Client: A tryptophan on one of the target's helices stands out at this site. The target is a cytoplasmic protein from Gammaproteobacteria, and the binder is a nanobody, numbered sequentially along its chain.

Target sequence: MNRFFNELIDTHVKIEDWIGQGKGDLEALLSRFDRNFTMISINGHKLDYLTLEAFFQNNCGTKDGIKIVMDKMEILAEWSQGALVSYVERQILPHNIETLRHSTVLLTLEGDEVLWRHLHETPASE

Starting nanobody: QVQLVESGGGLVQTGGSLRLSCAASGRTFDVSGMGWFRQAPGKEREFVSSINGGGDKTFYANSVKGRFTISRDNAKNTVYLQMNSLKAEDTAVYYCAAIVEIDSTGPFGSVKLYWGQGTQVTVSS

Modelled complex:
Amino acid sequence: MNRFFNELIDTHVKIEDWIGQGKGDLEALLSRFDRNFTMISINGHKLDYLTLEAFFQNNCGTKDGIKIVMDKMEILAEWSQGALVSYVERQILPHNIETLRHSTVLLTLEGDEVLWRHLHETPASE
Amino acid sequence: QVQLVESGGGLVQTGGSLRLSCAASGRTFDVSGMGWFRQAPGKEREFVSSINGGGDKTFYANSVKGRFTISRDNAKNTVYLQMNSLKAEDTAVYYCAAIVEIDSTGPFGSVKLYWGQGTQVTVSS
């Protein structure tokens, strides 16, 4: 499997474990993100590394029962130091609560490590 | 909107202690956590410590673990940072932050940070 696809899957598994069950290593999870990381959230808010760090600290085990399903991962562009990847993410919570989003992520390489540089999410209906 | 007022900064010698306070007011219903950040001259603002809304989860930057303790008084909407064994490198403006959940449904849910005006901590030898 493509190393960028592996990074997306691995990070989402660790996020699911952290926000869902309060398990894992927060320092290791945060190390996957570039210190200059930014994102546009599903509601159009711009976030940075500090707000991401605060989110994970504030959401240890707060989403009990969450499942995160990744789909339709596609390399839109790839070069020697990174890739632009699109994917679909379904989040499923108890009591038939689901969300669906289209995501585009800029991933960069630093040595052998893949770092999250920028993420843009939009709501999806199908 | 949330208003934050820090107090307790000052000048202290290496090895000394200070206790910072941050009182939150305004729309505090939406605040799900509080924390402390600091900014030294010429450096970017960095995380120091945080505490969640329930008070049962606390986090510390590695550089302050074992020396700093965060706590909160829910009756007063106030968080405290007890800073012990202070070092010259702890010199900075310390900012209180209120953490407000904007979007809680995503794996990268959104928070907004509301900042106080900061309080200066200076550690001299």

How do the two meet?

Consultant: That tryptophan is Trp18, and the binder's Phe59 rests against it. The long CDR3 loop supplies most contacts, with its Phe108 among hydrophobic target residues such as Met39, Leu52 and Phe56. CDR1, CDR2 and the framework meet the helical stretch from the target's Leu50 to Asn58. All structures and effects here come from a predictive model rather than measurement, so real binding may differ.

Client: What does G106T do in CDR3?

Consultant: Predicted binding is essentially unchanged. The backbone of the binder's Gly106 hydrogen-bonds to the target's Gln91, whereas threonine only grazes the target's Asn43. Binder Pro107 also loses some packing, and Ser110 its hydrogen bond to target Ser41. The contacts do not explain why these losses cost so little. The starting design remains the running best.

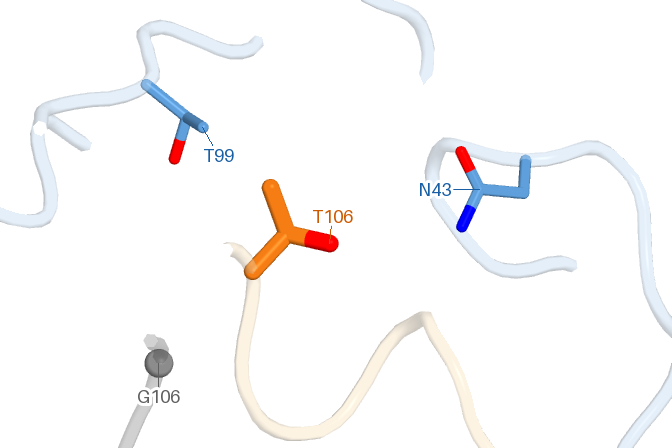
G106T near target Asn43 and Thr99, with the old binder laid onto the new pose, the old side chain in gray, the new in orange and target residues in blue. In every panel, a dashed line is a polar contact in that particular model; the description keeps to bonds found in a majority of the models.

Client: And E101Y, in the same loop?

Consultant: Predicted affinity falls sharply. The binder's Glu101 hydrogen-bonds to the target's Asn59, and with tyrosine the complex cannot be placed reliably. A bulky ring may be a poor substitute for a flexible carboxylate beside that amide, though there is no dependable structure to confirm it.

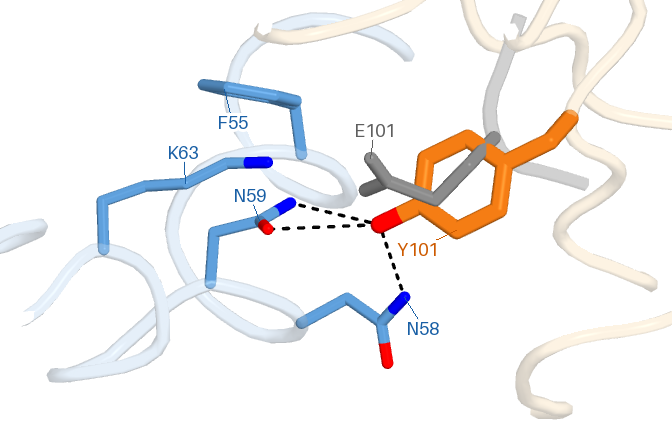
E101Y with target Phe55, Asn58, Asn59 and Lys63.

Client: What about S50A in CDR2?

Consultant: The calculation has no clear preference. Alanine removes the hydroxyl through which the binder's Ser50 bonds to target Gln57, leaving only a faint contact, and a little CDR3 packing goes too. That hydrogen bond seems to be worth little, perhaps because water can satisfy the same groups.

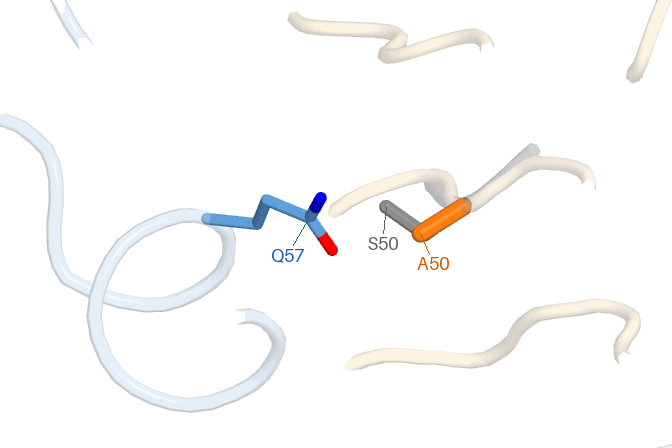
S50A beside target Gln57.

Client: How does G33T fare in CDR1?

Consultant: It is expected to reduce affinity. The binder's Gly33 lies just within reach of target Asn58, and the threonine variant has no trustworthy pose. A branched side chain might crowd that approach or strain a backbone suited to glycine.

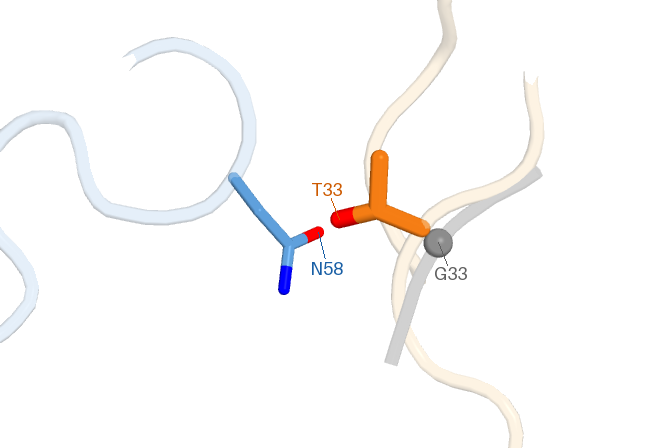
G33T near target Asn58, with the variant laid onto the earlier design's pose.

Client: Suppose CDR3 takes D103Y+S104Q.

Consultant: The pair is computed to be unfavorable. The binder's Asp103 brushes target Ile42 and Asn43, while the backbone of Ser104 hydrogen-bonds to target Lys63. With both enlarged and a negative charge removed, the binding position becomes uncertain. Neither mutation can be blamed individually.

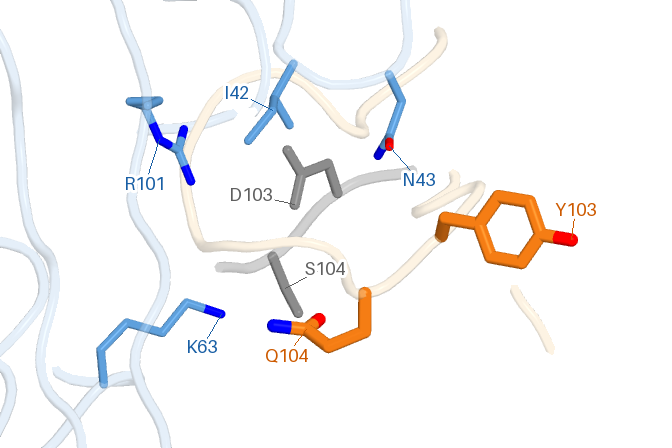
D103Y+S104Q with target Ile42, Asn43, Lys63 and Arg101, the variant laid onto the earlier design's pose.

Client: What happens with E101L?

Consultant: Predicted binding is reduced, again without a reliable pose. Leucine is closer to glutamate in size than tyrosine is, but its side chain cannot hydrogen-bond to target Asn59. Together, the two variants suggest that this binder position needs glutamate's polar, charged tip.

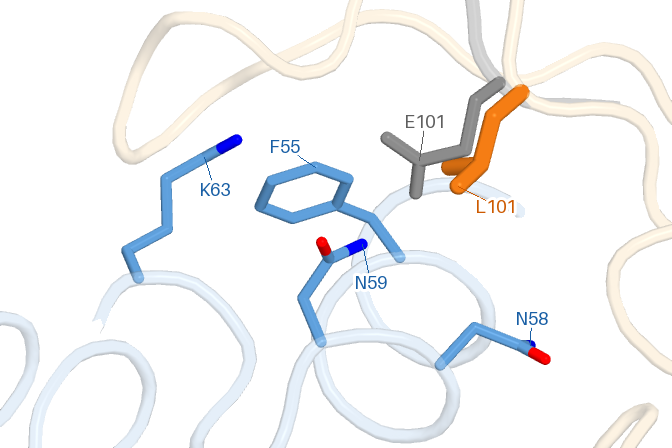
E101L with target Phe55, Asn58, Asn59 and Lys63.

Client: And S104I alone?

Consultant: The calculation disfavors it, and the complex is too uncertain to read. The binder's Ser104 bonds to target Lys63 through its backbone, which isoleucine could do in principle. Its branching may instead disturb the loop's shape, but the contacts do not settle that.

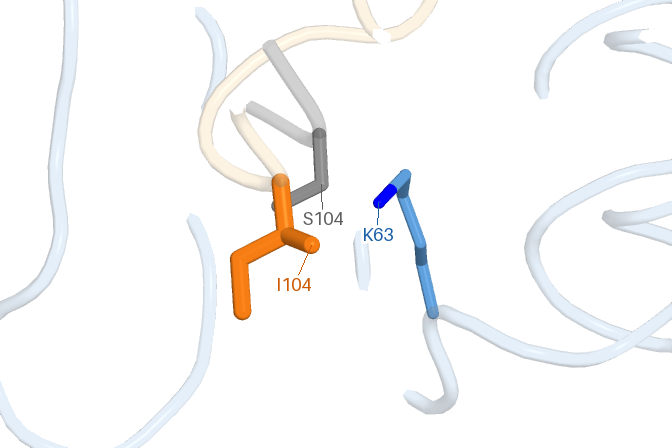
S104I beside target Lys63.

Client: What does S32G do in CDR1?

Consultant: Predicted affinity rises. The binder gives up Ser32's hydrogen bond to target Asn58, but the backbones of Gly33 and Gly53 now bond to that asparagine, and binder Ile99 gains packing against target Phe55. CDR3 loses its backbone bonds to target Lys63 and Gln91. Removing the serine may let the loops settle differently around Asn58, although the new bonds need not be the cause of the gain. This variant becomes the running best.

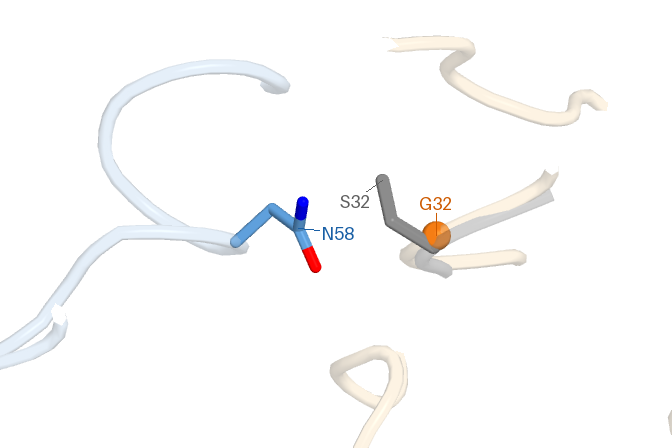
S32G beside target Asn58.

Client: On that background, how does F59M+S110D do?

Consultant: It is expected to lower affinity. The binder's Phe59, in CDR2, spans target Trp18, Leu26 and Gln57, while methionine keeps only Gln57. In CDR3, Asp110 forms hydrogen bonds to target Ser41 and Asn43, which serine only skimmed. Binder Ser50 and Gly53 lose their hydrogen bonds. Losing the aromatic ring against tryptophan plausibly outweighs the new polar contacts, but the mutations are not separated.

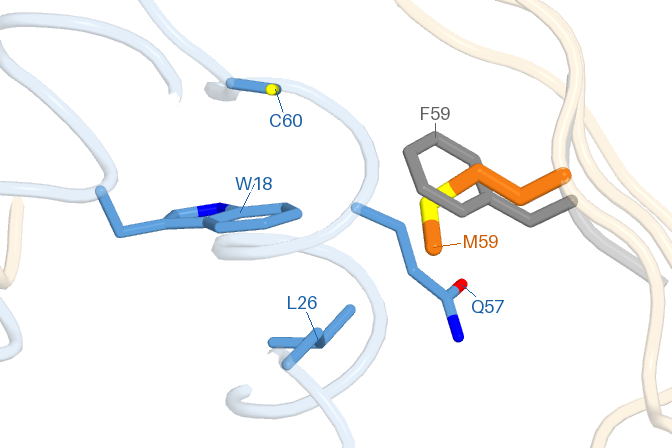
F59M with target Trp18, Leu26, Gln57 and Cys60.

Client: What about G106T+P107L?

Consultant: Predicted binding is greatly improved. The binder's Gly106 hardly reached the target, and Pro107 packed only against Gln91. Now Thr106 lies against target Ile42 and Thr99, while Leu107 reaches Ile19, Phe55, Lys63, Ile66 and Gln91, also bonding to Gln91 through its backbone. Binder Gly109 gains a backbone bond to target Asn43, though Glu101 loses a salt bridge with target Lys63.

Leucine appears to fill a largely hydrophobic recess beyond proline's reach, and replacing proline also frees the backbone. G106T alone was neutral in the starting design, which points to leucine or to cooperation between the two, but P107L is never isolated. Both join S32G in the running best.

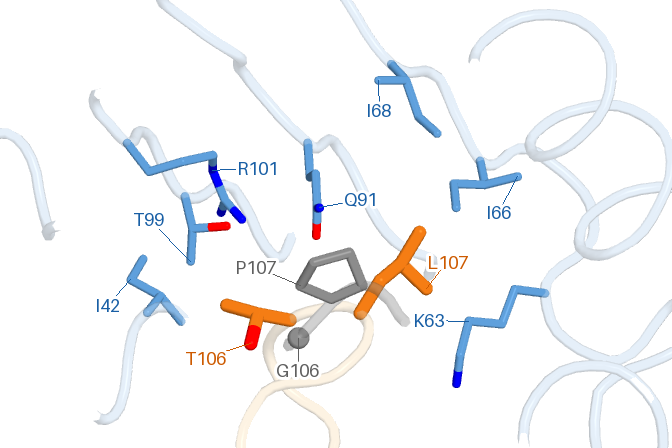
G106T+P107L with target Ile42, Lys63, Ile66, Ile68, Gln91, Thr99 and Arg101.

Client: How does E101T+S110P compare with that?

Consultant: The calculation strongly disfavors it. In the running best, Glu101 packs against target Phe55 and hydrogen-bonds to Asn58 and Asn59, whereas the shorter threonine scarcely reaches Asn58. Binder Pro110 picks up target His45, but contacts from binder Gly53, Ile99 and Leu107 are lost. This fits the other replacements of Glu101, although proline's rigidity may contribute.

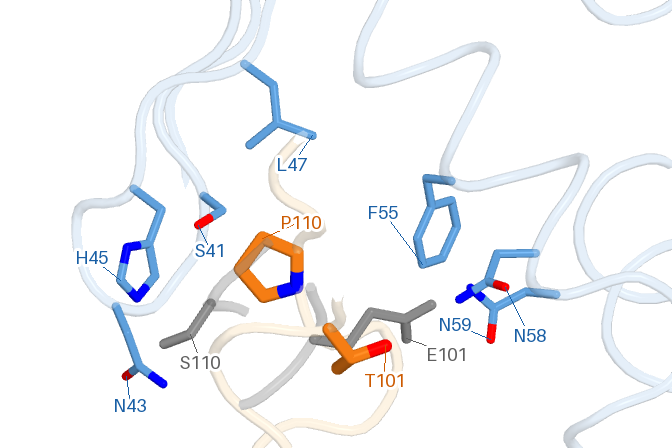
E101T+S110P with target Ser41, Asn43, His45, Leu47, Phe55, Asn58 and Asn59.

Client: And L107Y?

Consultant: Predicted affinity falls. Of the five target residues around the binder's leucine, tyrosine retains only Gln91, and without the backbone bond. Binder Gly109 also loses its bond to target Asn43. The recess seems to suit a branched aliphatic group better than a long, flat ring with a polar tip.

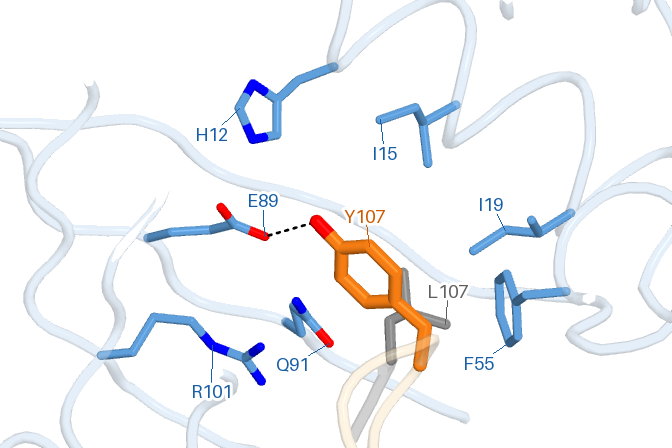
L107Y with target His12, Ile15, Ile19, Phe55, Glu89, Gln91 and Arg101.

Client: What does L113S do, further along CDR3?

Consultant: It is computed to be highly unfavorable. The binder's Leu113 covers Leu50, Thr51 and Ala54 on the target's helix, and the serine variant has no dependable pose. A small polar side chain would probably leave that mostly nonpolar patch uncovered.

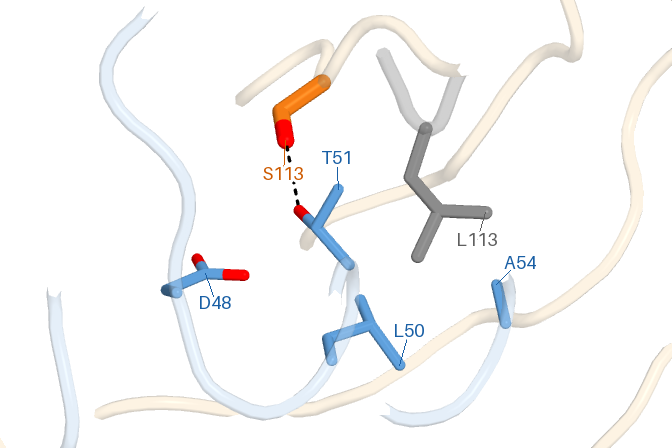
L113S with target Asp48, Leu50, Thr51 and Ala54.

Client: What if CDR1 takes G32R?

Consultant: Predicted affinity stays about level. Like glycine, arginine makes only glancing contact with target Asn58. The backbone bonds from binder Gly33 and Gly53 disappear, as does Ile99's packing on target Phe55, while binder Asn62 gains a bond to target Glu27. So small size is apparently not required here, and those backbone bonds do not fully explain the predicted benefit of S32G. Glycine stays.

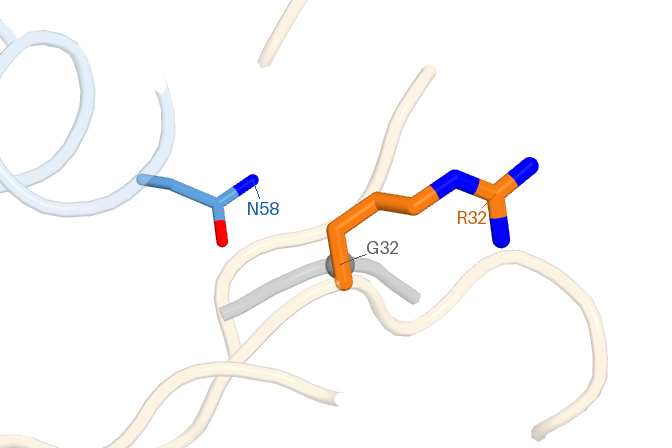
G32R beside target Asn58.

Client: And S110N in CDR3?

Consultant: Predicted binding is unchanged. Serine and asparagine both sit at the margin of target Asn43, with no contacts gained or lost elsewhere. This binder position seems to tolerate a modest, neutral polar side chain, and the running best keeps serine.

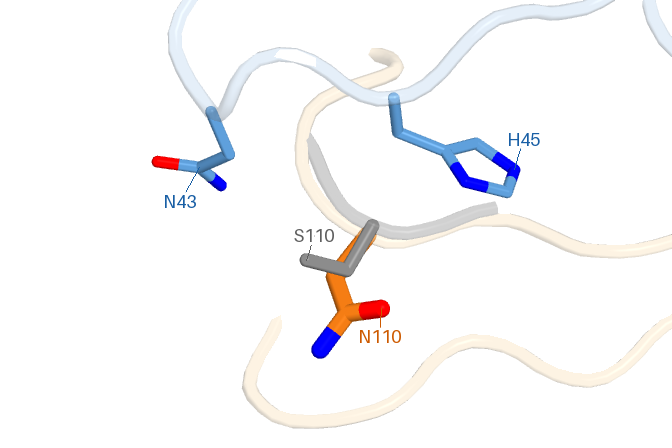
S110N near target Asn43 and His45.

Client: How about L113Y?

Consultant: It is expected to reduce affinity severely. In place of leucine's packing against target Leu50, Thr51 and Ala54, there is no credible arrangement to inspect. With both serine and tyrosine disfavored, the likely need is a nonpolar side chain of about leucine's size and shape.

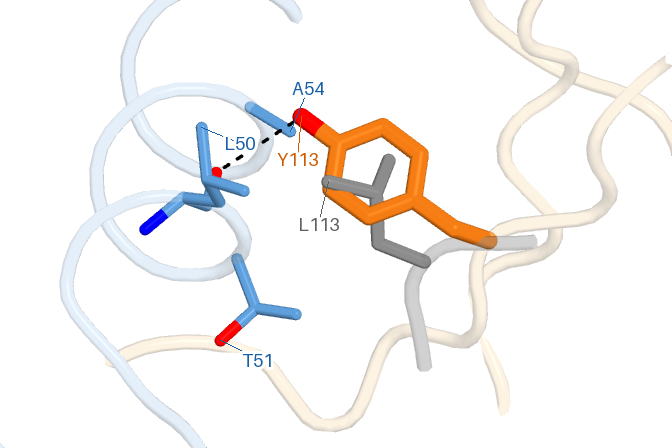
L113Y with target Leu50, Thr51 and Ala54.

Client: What is the effect of G109K in CDR3?

Consultant: Predicted affinity drops steeply. The binder's Gly109 makes backbone bonds to target Ser41 and Asn43. Lysine keeps only the second and brings a positive charge close to target Lys63. The pose shifts: binder Thr106 leaves target Ile42, and Leu107 trades target Ile19 and Lys63 for Ile97, Glu98 and Thr99. Both bulk and charge repulsion could be displacing the loop.

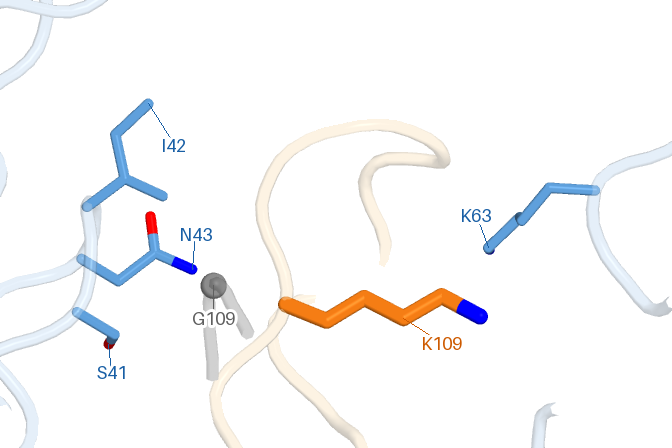
G109K with target Ser41, Ile42, Asn43 and Lys63.

Client: And S50L in CDR2?

Consultant: The calculation favors it. The binder exchanges serine's hydrogen bond to target Gln57 for leucine's packing against Ala54 and Gln57, and its framework Asn62 gains a bond to target Glu27. Alanine had suggested that the hydroxyl is dispensable, and leucine presumably adds enough nonpolar surface to cover the helix. This variant becomes the running best.

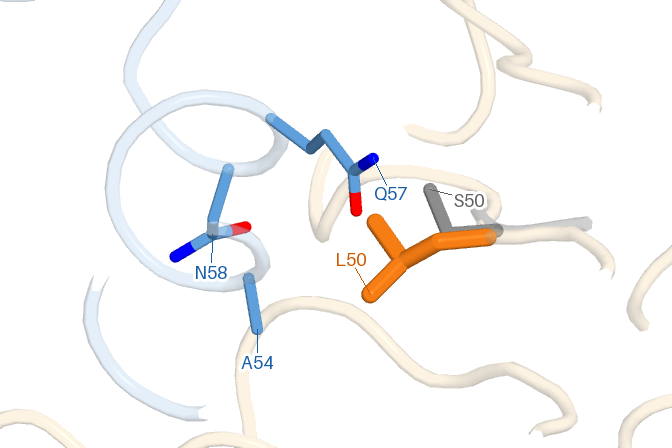
S50L with target Ala54, Gln57 and Asn58.

Client: Which design comes out best overall?

Consultant: The one carrying S32G+S50L+G106T+P107L. Its predicted binding is far better than the starting design's, and its interface is modelled with confidence.

Final nanobody: QVQLVESGGGLVQTGGSLRLSCAASGRTFDVGGMGWFRQAPGKEREFVSLINGGGDKTFYANSVKGRFTISRDNAKNTVYLQMNSLKAEDTAVYYCAAIVEIDSTTLFGSVKLYWGQGTQVTVSS

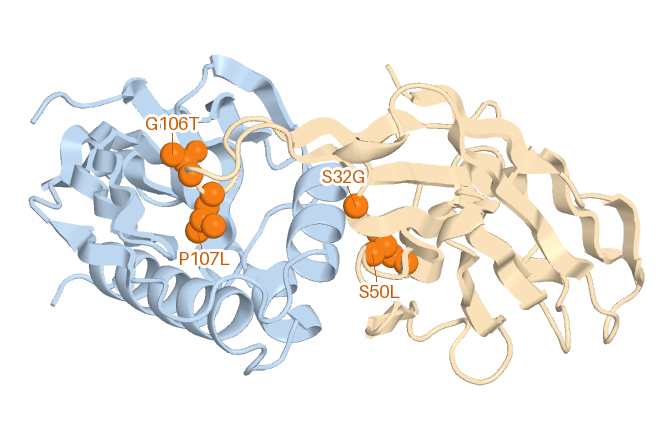
The whole final complex, with the target in pale blue, the binder in pale orange and the side chains that differ from the start as orange spheres.

Client: So what does this target want from a binder?

Consultant: The predictions favor well-fitted hydrophobic side chains. Binder Leu107, accompanied by Thr106, fills the recess by target Ile19 and Ile66, while binder Leu113 and Leu50 cover the helix around target Ala54. Binder Phe59 is worth keeping against Trp18, on evidence from a double mutation. Phe108 also looks central, though only its contacts say so.

Among the polar contacts, the predictions favor binder Glu101 beside target Asn58 and Asn59, and Gly109 with its backbone against target Ser41 and Asn43. They also favor keeping binder Gly33 and Ser104. There is more freedom at binder position 32, where glycine or arginine serves, and at 110, which accepts serine or asparagine.

They argue against tyrosine at binder positions 101, 107 and 113, serine at 113, branched side chains at 33 and 104, and a bulky positive residue at 109, near the target's Lys63.